Designing a minibinder against a bacterial addiction module antitoxin

The target is a bacterial addiction module antitoxin: MKLIWKSLALADRERIMDYIAEDKPQAAIDLDESFEHTADQFLLNPRMYKPGRVKKTREAVVHPNYIMVYAIEGDTISILRVLHSAQAWP

The starting binder is: MFEELRKLLNESKSVKDLLKIVDTAVKDLLKELKEKGLENEEHNAQAVALYALKMAVKAFMAERKGETDAEIDKKYKAHFAKYIAAKEKAAQ

In silico complex, binder last:
């Protein structure tokens, strides 16, 4: 299985990091490492997390206030979005 | 991919300049990928590497908030040259 970060998911990570790092740079880095760690879990256990709000997606909660949205298509896991849990999705 | 990271490092004039250069490169690449729909393994790998470098520069600066800009600017190029070499080796 392969793991791909879609450009929107990388842009989501960048936006979150830029927002937090203005005031709390270490906290921003720690959170971003949690996104990476959770992404590694998708490779190990692709169906560990619950089906998402959008058909054919799954959602993983990271540090209660963030979710990662991903899809499994063949042998590829695609990370589609990284969102604050209060954000509108889809 | 790693040669592009070295180019950005070598062109920079300070750690703050490096952050600006890498931030611009990340944003430009993500915009291009979105507009052209060219997301595949190779293009995403470049975007991931640029993003990771941006975060590593932010971490470096955060760890050294008590140091002067002059102290930081004397050592960041050696630090990030080692960072890039380590990432290249890990990708083999």
């Amino acid at each position: 299985m392969k793991l791909i970060w879609k450009s929107l998911a990388l842009a989501d990570r960048e936006r979150i990091m830029d927002y937090i790092a203005e005031d709390k740079p270490q906290a921003a880095i720690d959170l971003d490492e949690s996104f990476e760690h959770t992404a590694d879990q998708f490779l190990l256990n692709p169906r560990m997390y619950k089906p998402g709000r959008v058909k054919k997606t799954r959602e993983a909660v990271v540090h209660p206030n963030y979710i990662m949205v991903y899809a499994i298509e063949g042998d590829t896991i695609s990370i589609l979005r990284v969102l604050h849990s209060a954000q509108a999705w889809p | 991919m790693f040669e592009e990271l070295r180019k950005l490092l070598n062109e920079s004039k300070s750690v703050k300049d490096l952050l600006k250069i890498v931030d611009t490169a990340v944003k430009d690449l993500l915009k291009e990928l979105k507009e052209k729909g060219l997301e595949n393994e190779e293009h995403n790998a470049q975007a991931v590497a640029l993003y990771a470098l941006k975060m590593a520069v932010k971490a470096f600066m955060a760890e050294r908030k008590g140091e002067t800009d002059a102290e930081i600017d004397k050592k960041y190029k050696a630090h990030f040259a080692k960072y890039i070499a380590a990432k290249e080796k890990a990708a083999q």

All structures and outcomes here are a model's predictions, plausible but not verified by measurement.

The first mutant changes binder asparagine 44 to aspartate and lysine 58 to leucine. Asn44 touches target Ile4 and hydrogen-bonds to the Trp5 backbone, while Lys58 pairs with target Asp18. This binder is predicted to bind more weakly than the start. It has no reliable pose, so either lost polar contact could be responsible.

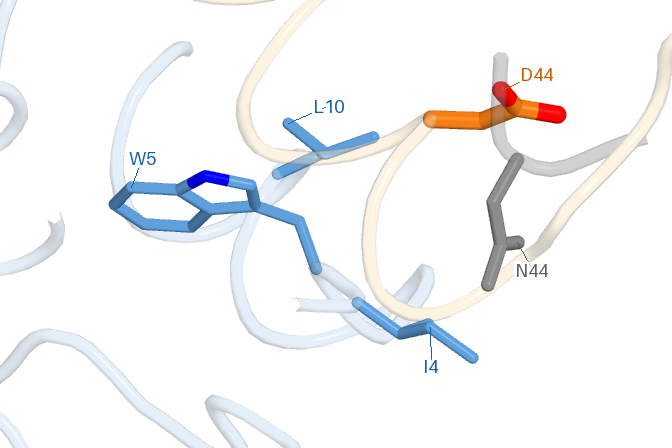
Asparagine 44 to aspartate on the earlier pose, with the old side chain gray, the new one orange, and target Ile4, Trp5 and Leu10 blue. Here and below, any dashes link polar atoms that lie close in one sampled model; some don't hold up in repeat predictions, and the text doesn't count them.

Lysine 65 to tyrosine alters a binder loop residue with no steady target contact. With it in place, modelled engagement is worse than for the start. The pose is uncertain, and the contacts offer no explanation.

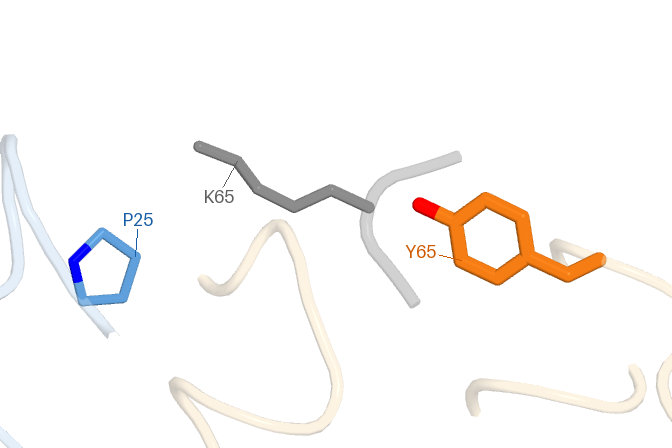
Lysine 65 to tyrosine on the earlier pose, with target Pro25.

Methionine 55 to leucine comes with alanine 56 to histidine, both in binder helix 3. Met55 rests on target Met17, and Ala56 has no steady partner. The pair appears to boost predicted binding greatly and is carried forward. Leu55 touches target Arg13, Glu14 and Met17, and His56 reaches target Ile29. Broader packing probably helps, though neither replacement can be credited alone.

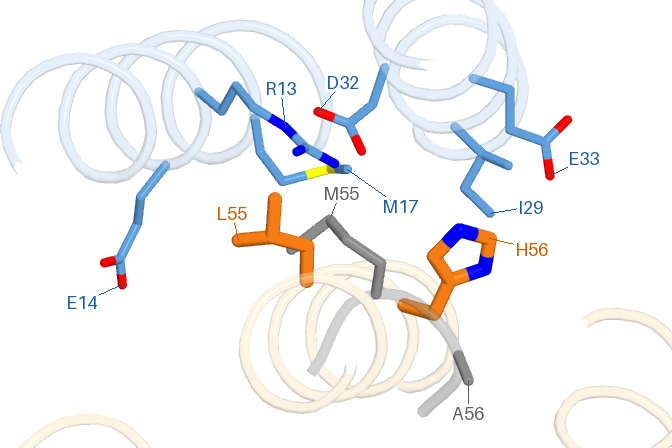
Methionine 55 to leucine and alanine 56 to histidine, with target Arg13, Glu14, Met17 and Ile29.

Next is alanine 59 to leucine, where the binder's methyl group meets target Ile29. This mutant is predicted to bind far more weakly than the best design so far. Leu59 adds target Ala28, but binder Leu55 loses Met17 and His56 loses Ile29, suggesting that the extra bulk pries its neighbours off the target.

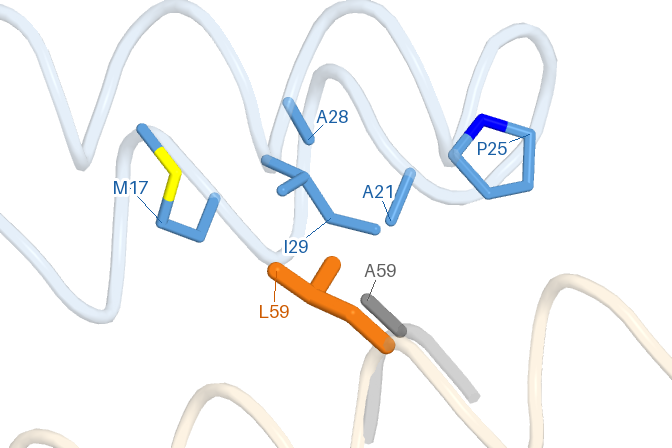
Alanine 59 to leucine, with target Met17, Ala28 and Ile29.

Alanine 59 to glycine changes the same contact with target Ile29. Modelled engagement is far worse, and alanine stays. No dependable pose emerges, but glycine removes the methyl group and may loosen the helix.

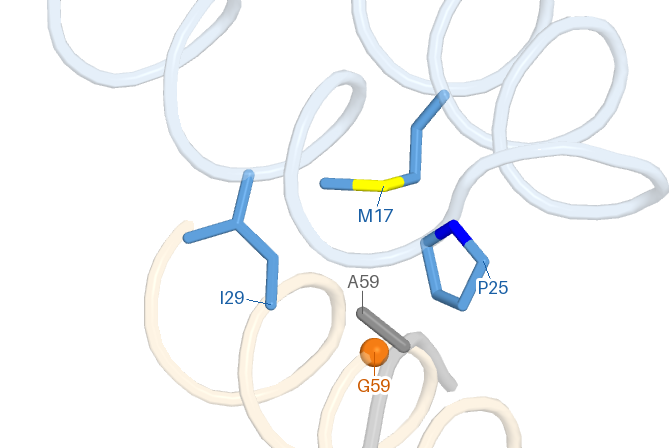
Alanine 59 to glycine, with target Met17, Pro25 and Ile29.

Asparagine 44 to aspartate now accompanies tyrosine 51 to phenylalanine. Asn44 contacts target Ile4 and Trp5, while Tyr51 lies against target Leu10 and Glu14, hydrogen-bonding to both. The pair appears to compromise predicted binding severely. Both positions keep their packing but lose their hydrogen bonds. Aspartate's inability to donate a bond to the Trp5 backbone may matter, though its effect is not isolated.

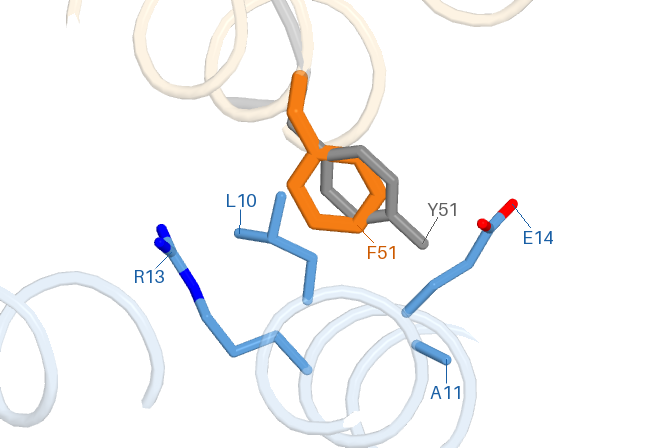
Tyrosine 51 to phenylalanine, with target Leu10 and Glu14.

Another mutant combines asparagine 40 to tyrosine with leucine 55 to arginine. Loop residue Asn40 grazes target Ile4, and Leu55 covers target Arg13, Glu14 and Met17. This binder is expected to bind far more weakly. It cannot be placed reliably, but a positive charge at a packing site near Arg13 could be costly.

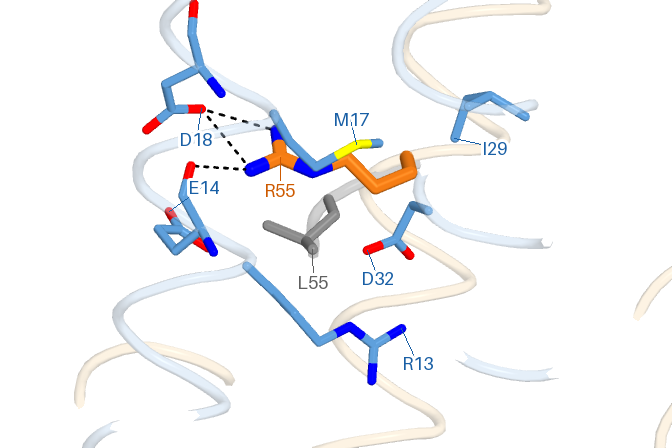
Leucine 55 to arginine, with target Arg13, Glu14 and Met17.

Leucine 30 to isoleucine alters a binder helix 2 residue that just brushes target Leu10. The target is predicted to be engaged about as well as before, and leucine stays. Ile30 touches target Leu10, Ala11 and Glu14, so added contacts need not mean a better design.

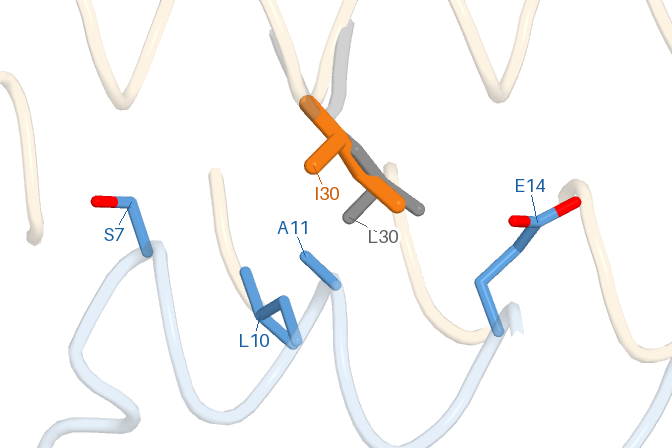
Leucine 30 to isoleucine, with the old binder laid onto the new pose beside target Leu10, Ala11 and Glu14.

Glutamate 39 to leucine is paired with tyrosine 51 to leucine. Glu39 skims target Ile4 and Lys6, and Tyr51 bonds to target Glu14 and the Leu10 backbone. The pair appears neutral in the model and is not kept. Leu39 remains peripheral, while Leu51 retains only packing against Glu14. Tyrosine's hydrogen bonds may be dispensable, or offset by a new salt bridge from binder Lys54 to target Asp18.

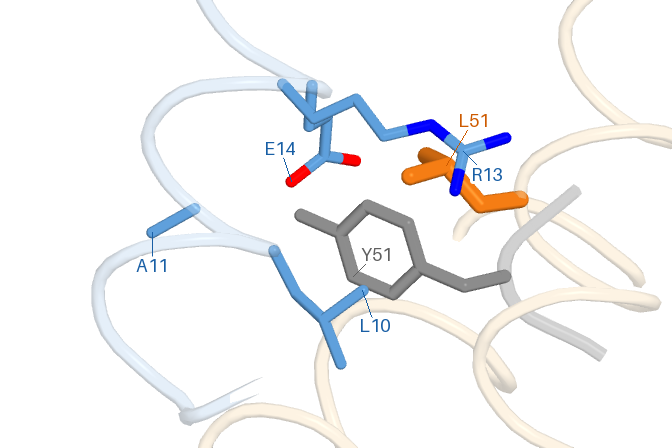
Tyrosine 51 to leucine, with target Leu10 and Glu14.

Valine 48 to serine changes a binder helix 3 residue lying against target Trp5 and Leu10. This mutant is predicted to bind more strongly and becomes the best design so far. The pose shifts, and Ser48 hydrogen-bonds to target Arg13 and Glu36. The small hydroxyl probably suits this charged pair, and new packing by binder Val26 and Leu30 may contribute.

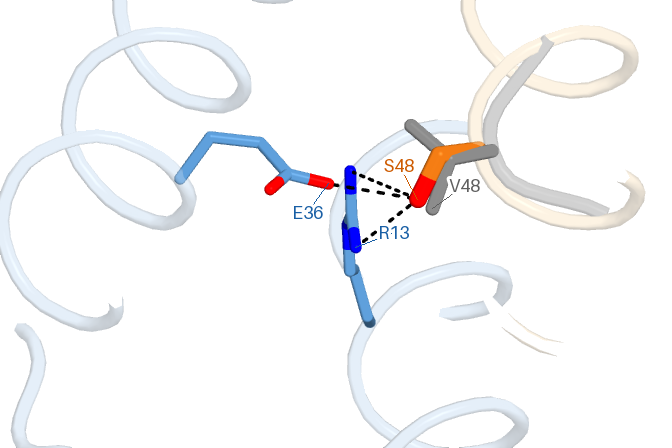
Valine 48 to serine, with the old binder laid onto the new pose beside target Arg13 and Glu36.

Aspartate 23 to glycine comes with leucine 55 to phenylalanine. Asp23 sits near the target's similarly charged Glu14 and Asp18, while Leu55 now contacts target Met17, Ala28, Ile29 and Asp32. Modelled engagement is far worse. Gly23 makes no steady contact, and Phe55 meets target Met17, Asp18 and Ala21. The ring may not fit leucine's niche, or glycine may destabilize helix 2, outweighing any relief from repulsion.

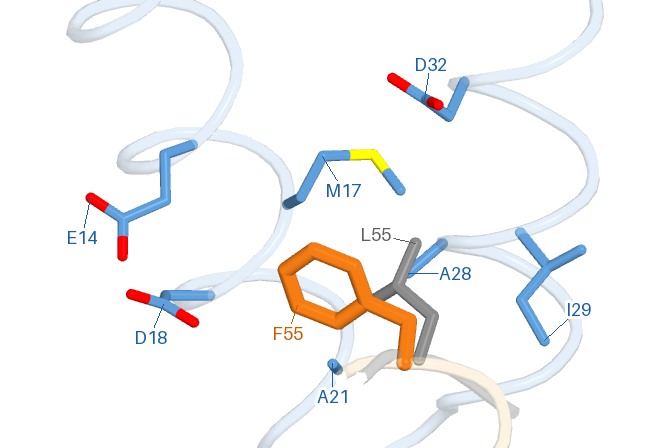
Leucine 55 to phenylalanine, with target Met17, Asp18, Ala21 and Ile29.

Aspartate 23 to serine joins serine 48 to arginine. Asp23 neighbours the same target acids, and Ser48 bonds to target Arg13 and Glu36. Together they appear to weaken predicted binding sharply. Ser23 has no steady partner. Arg48 forms a salt bridge with Glu36 but approaches the positive Arg13, a plausible source of the loss.

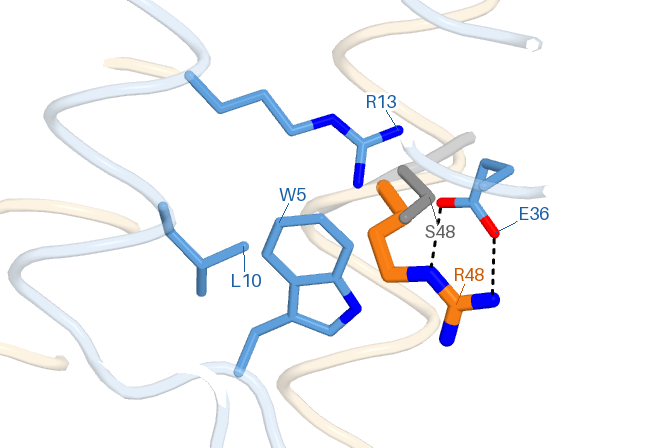
Serine 48 to arginine, with target Arg13 and Glu36.

Next comes glutamate 39 to tyrosine. In the current pose, this binder loop residue forms a salt bridge with target Lys6 and hydrogen-bonds to the side chain and backbone of Ser7. The mutant is predicted to bind far more weakly. Tyr39 touches target Ile4, Lys6 and Ser7 and keeps the side-chain bond, but that apparently cannot replace the charge pair and backbone bond.

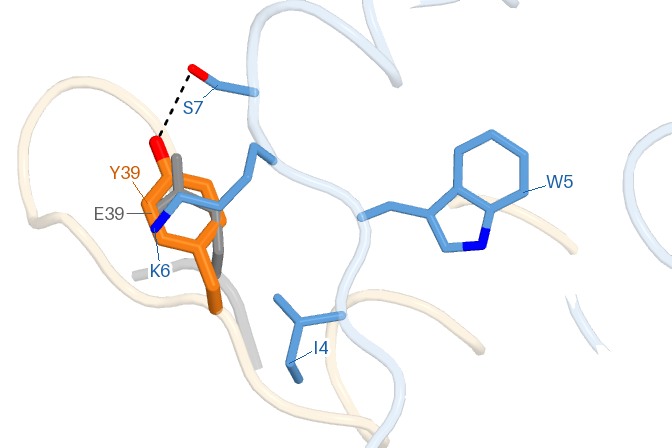
Glutamate 39 to tyrosine, with target Ile4, Lys6 and Ser7.

Asparagine 44 to aspartate is combined with leucine 55 to methionine. Asn44 holds the target's Trp5 backbone, and Leu55 sits among target Met17, Ala28, Ile29 and Asp32. With both in place, computed engagement is far worse. Asp44 trades the backbone bond for a salt bridge with target Lys6, binder Glu39 stops packing against that lysine, and Met55 misses Ala28. Either replacement could be at fault.

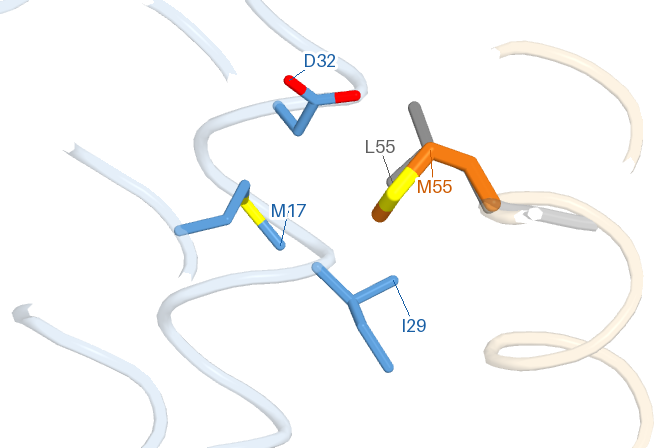
Leucine 55 to methionine, with the old binder laid onto the new pose beside target Met17, Ile29 and Asp32.

Lysine 54 to histidine changes a binder helix 3 residue that bridges target Glu14 and Asp18. It appears to compromise predicted binding severely. There is no trustworthy pose, but histidine, being shorter and mostly uncharged, probably cannot serve both acids.

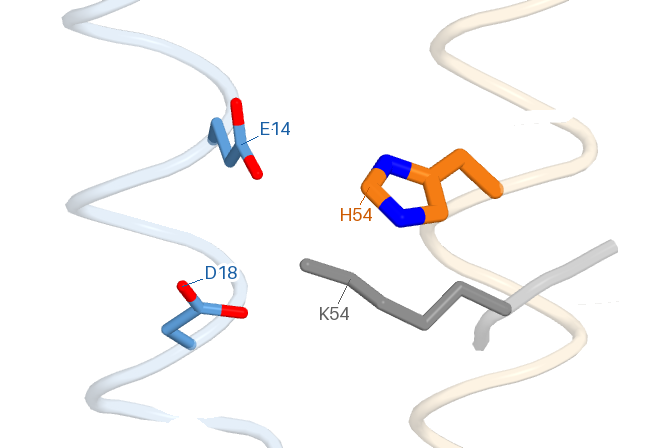
Lysine 54 to histidine, with target Glu14 and Asp18.

One turn along, lysine 58 to asparagine alters a side chain resting on target Pro25. This binder is expected to bind more weakly. Asn58 only grazes target Ala21 and Pro25, suggesting that lysine's reach matters.

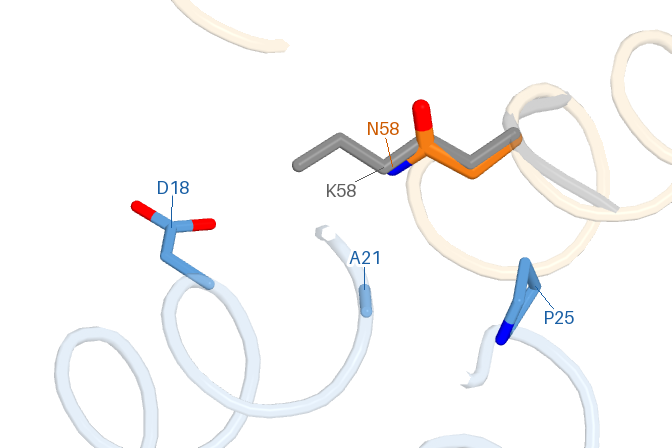
Lysine 58 to asparagine, with target Asp18, Ala21 and Pro25.

Tyrosine 51 to methionine replaces a ring that contacts target Leu10, Arg13 and Glu14 and bonds to the Leu10 backbone. Modelled engagement is better, making this the best design so far. Met51 keeps only the packing against Arg13 and Glu14. Its flexible chain may fit their aliphatic stems more comfortably, though the contacts alone do not explain the gain.

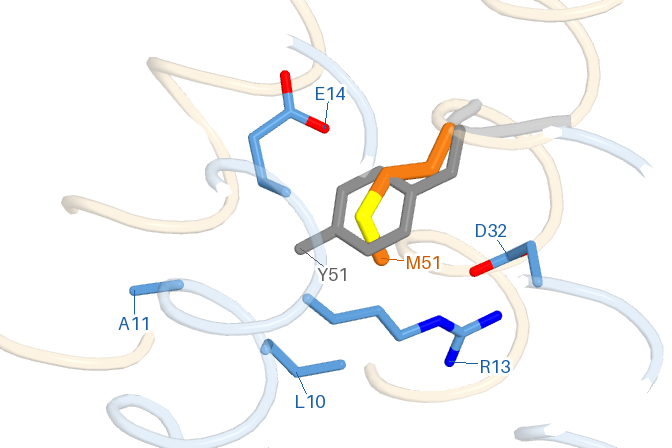
Tyrosine 51 to methionine, with target Leu10, Arg13 and Glu14.

Leucine 30 to proline accompanies leucine 55 to phenylalanine. Leu30 touches target Leu10 and Glu14, and Leu55 contacts target Met17, Ala28, Ile29 and Asp32. The pair appears to reduce predicted binding greatly. Pro30 has no steady contact, and Phe55 gains Glu14 but loses Ala28 and Ile29. Proline may distort helix 2, and the ring may again fit poorly.

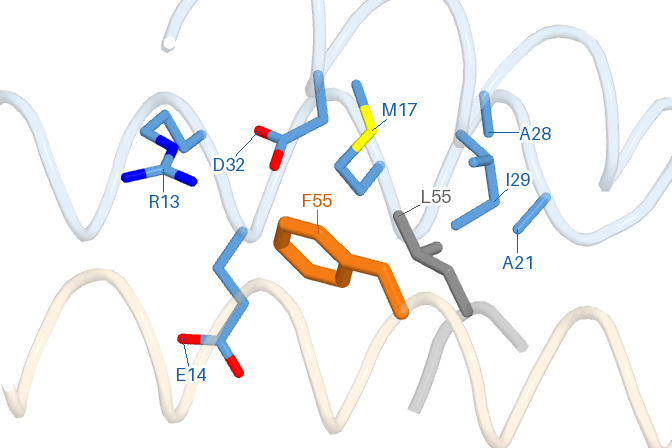
Leucine 55 to phenylalanine, with target Glu14, Met17, Ala28, Ile29 and Asp32.

The best design overall carries Ser48, Met51, Leu55 and His56. It has a confidently modelled interface and is predicted to bind far better than the start: MFEELRKLLNESKSVKDLLKIVDTAVKDLLKELKEKGLENEEHNAQASALMALKLHVKAFMAERKGETDAEIDKKYKAHFAKYIAAKEKAAQ

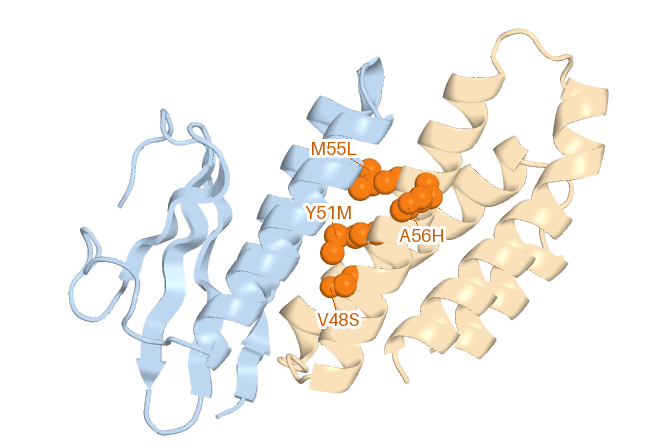
The whole final complex, with the target pale blue, the binder pale orange and side chains that differ from the start as orange spheres.

The predictions favor a binder whose helix 3 carries most of the interface. That means a small hydroxyl at 48 for target Arg13 and Glu36, a flexible nonpolar chain at 51 against Arg13 and Glu14, and long positive side chains at 54 for Glu14 and Asp18 and at 58 for Asp18 and Pro25. Binder Leu55 and His56 are favored as a pair over the target patch around Met17 and Ile29. Near the target's N terminus, binder Glu39 supplies an acid for Lys6 and Ser7, and Asn44 an amide for the Trp5 backbone. Leucine or isoleucine serves at binder position 30.

The predictions disfavor leucine or glycine in place of binder Ala59, and the tested single replacements of Glu39, Lys54, Lys58 and Lys65. Aspartate at 44, arginine at 48, phenylalanine or arginine at 55 and proline at 30 also look best avoided, although each appears only alongside another replacement.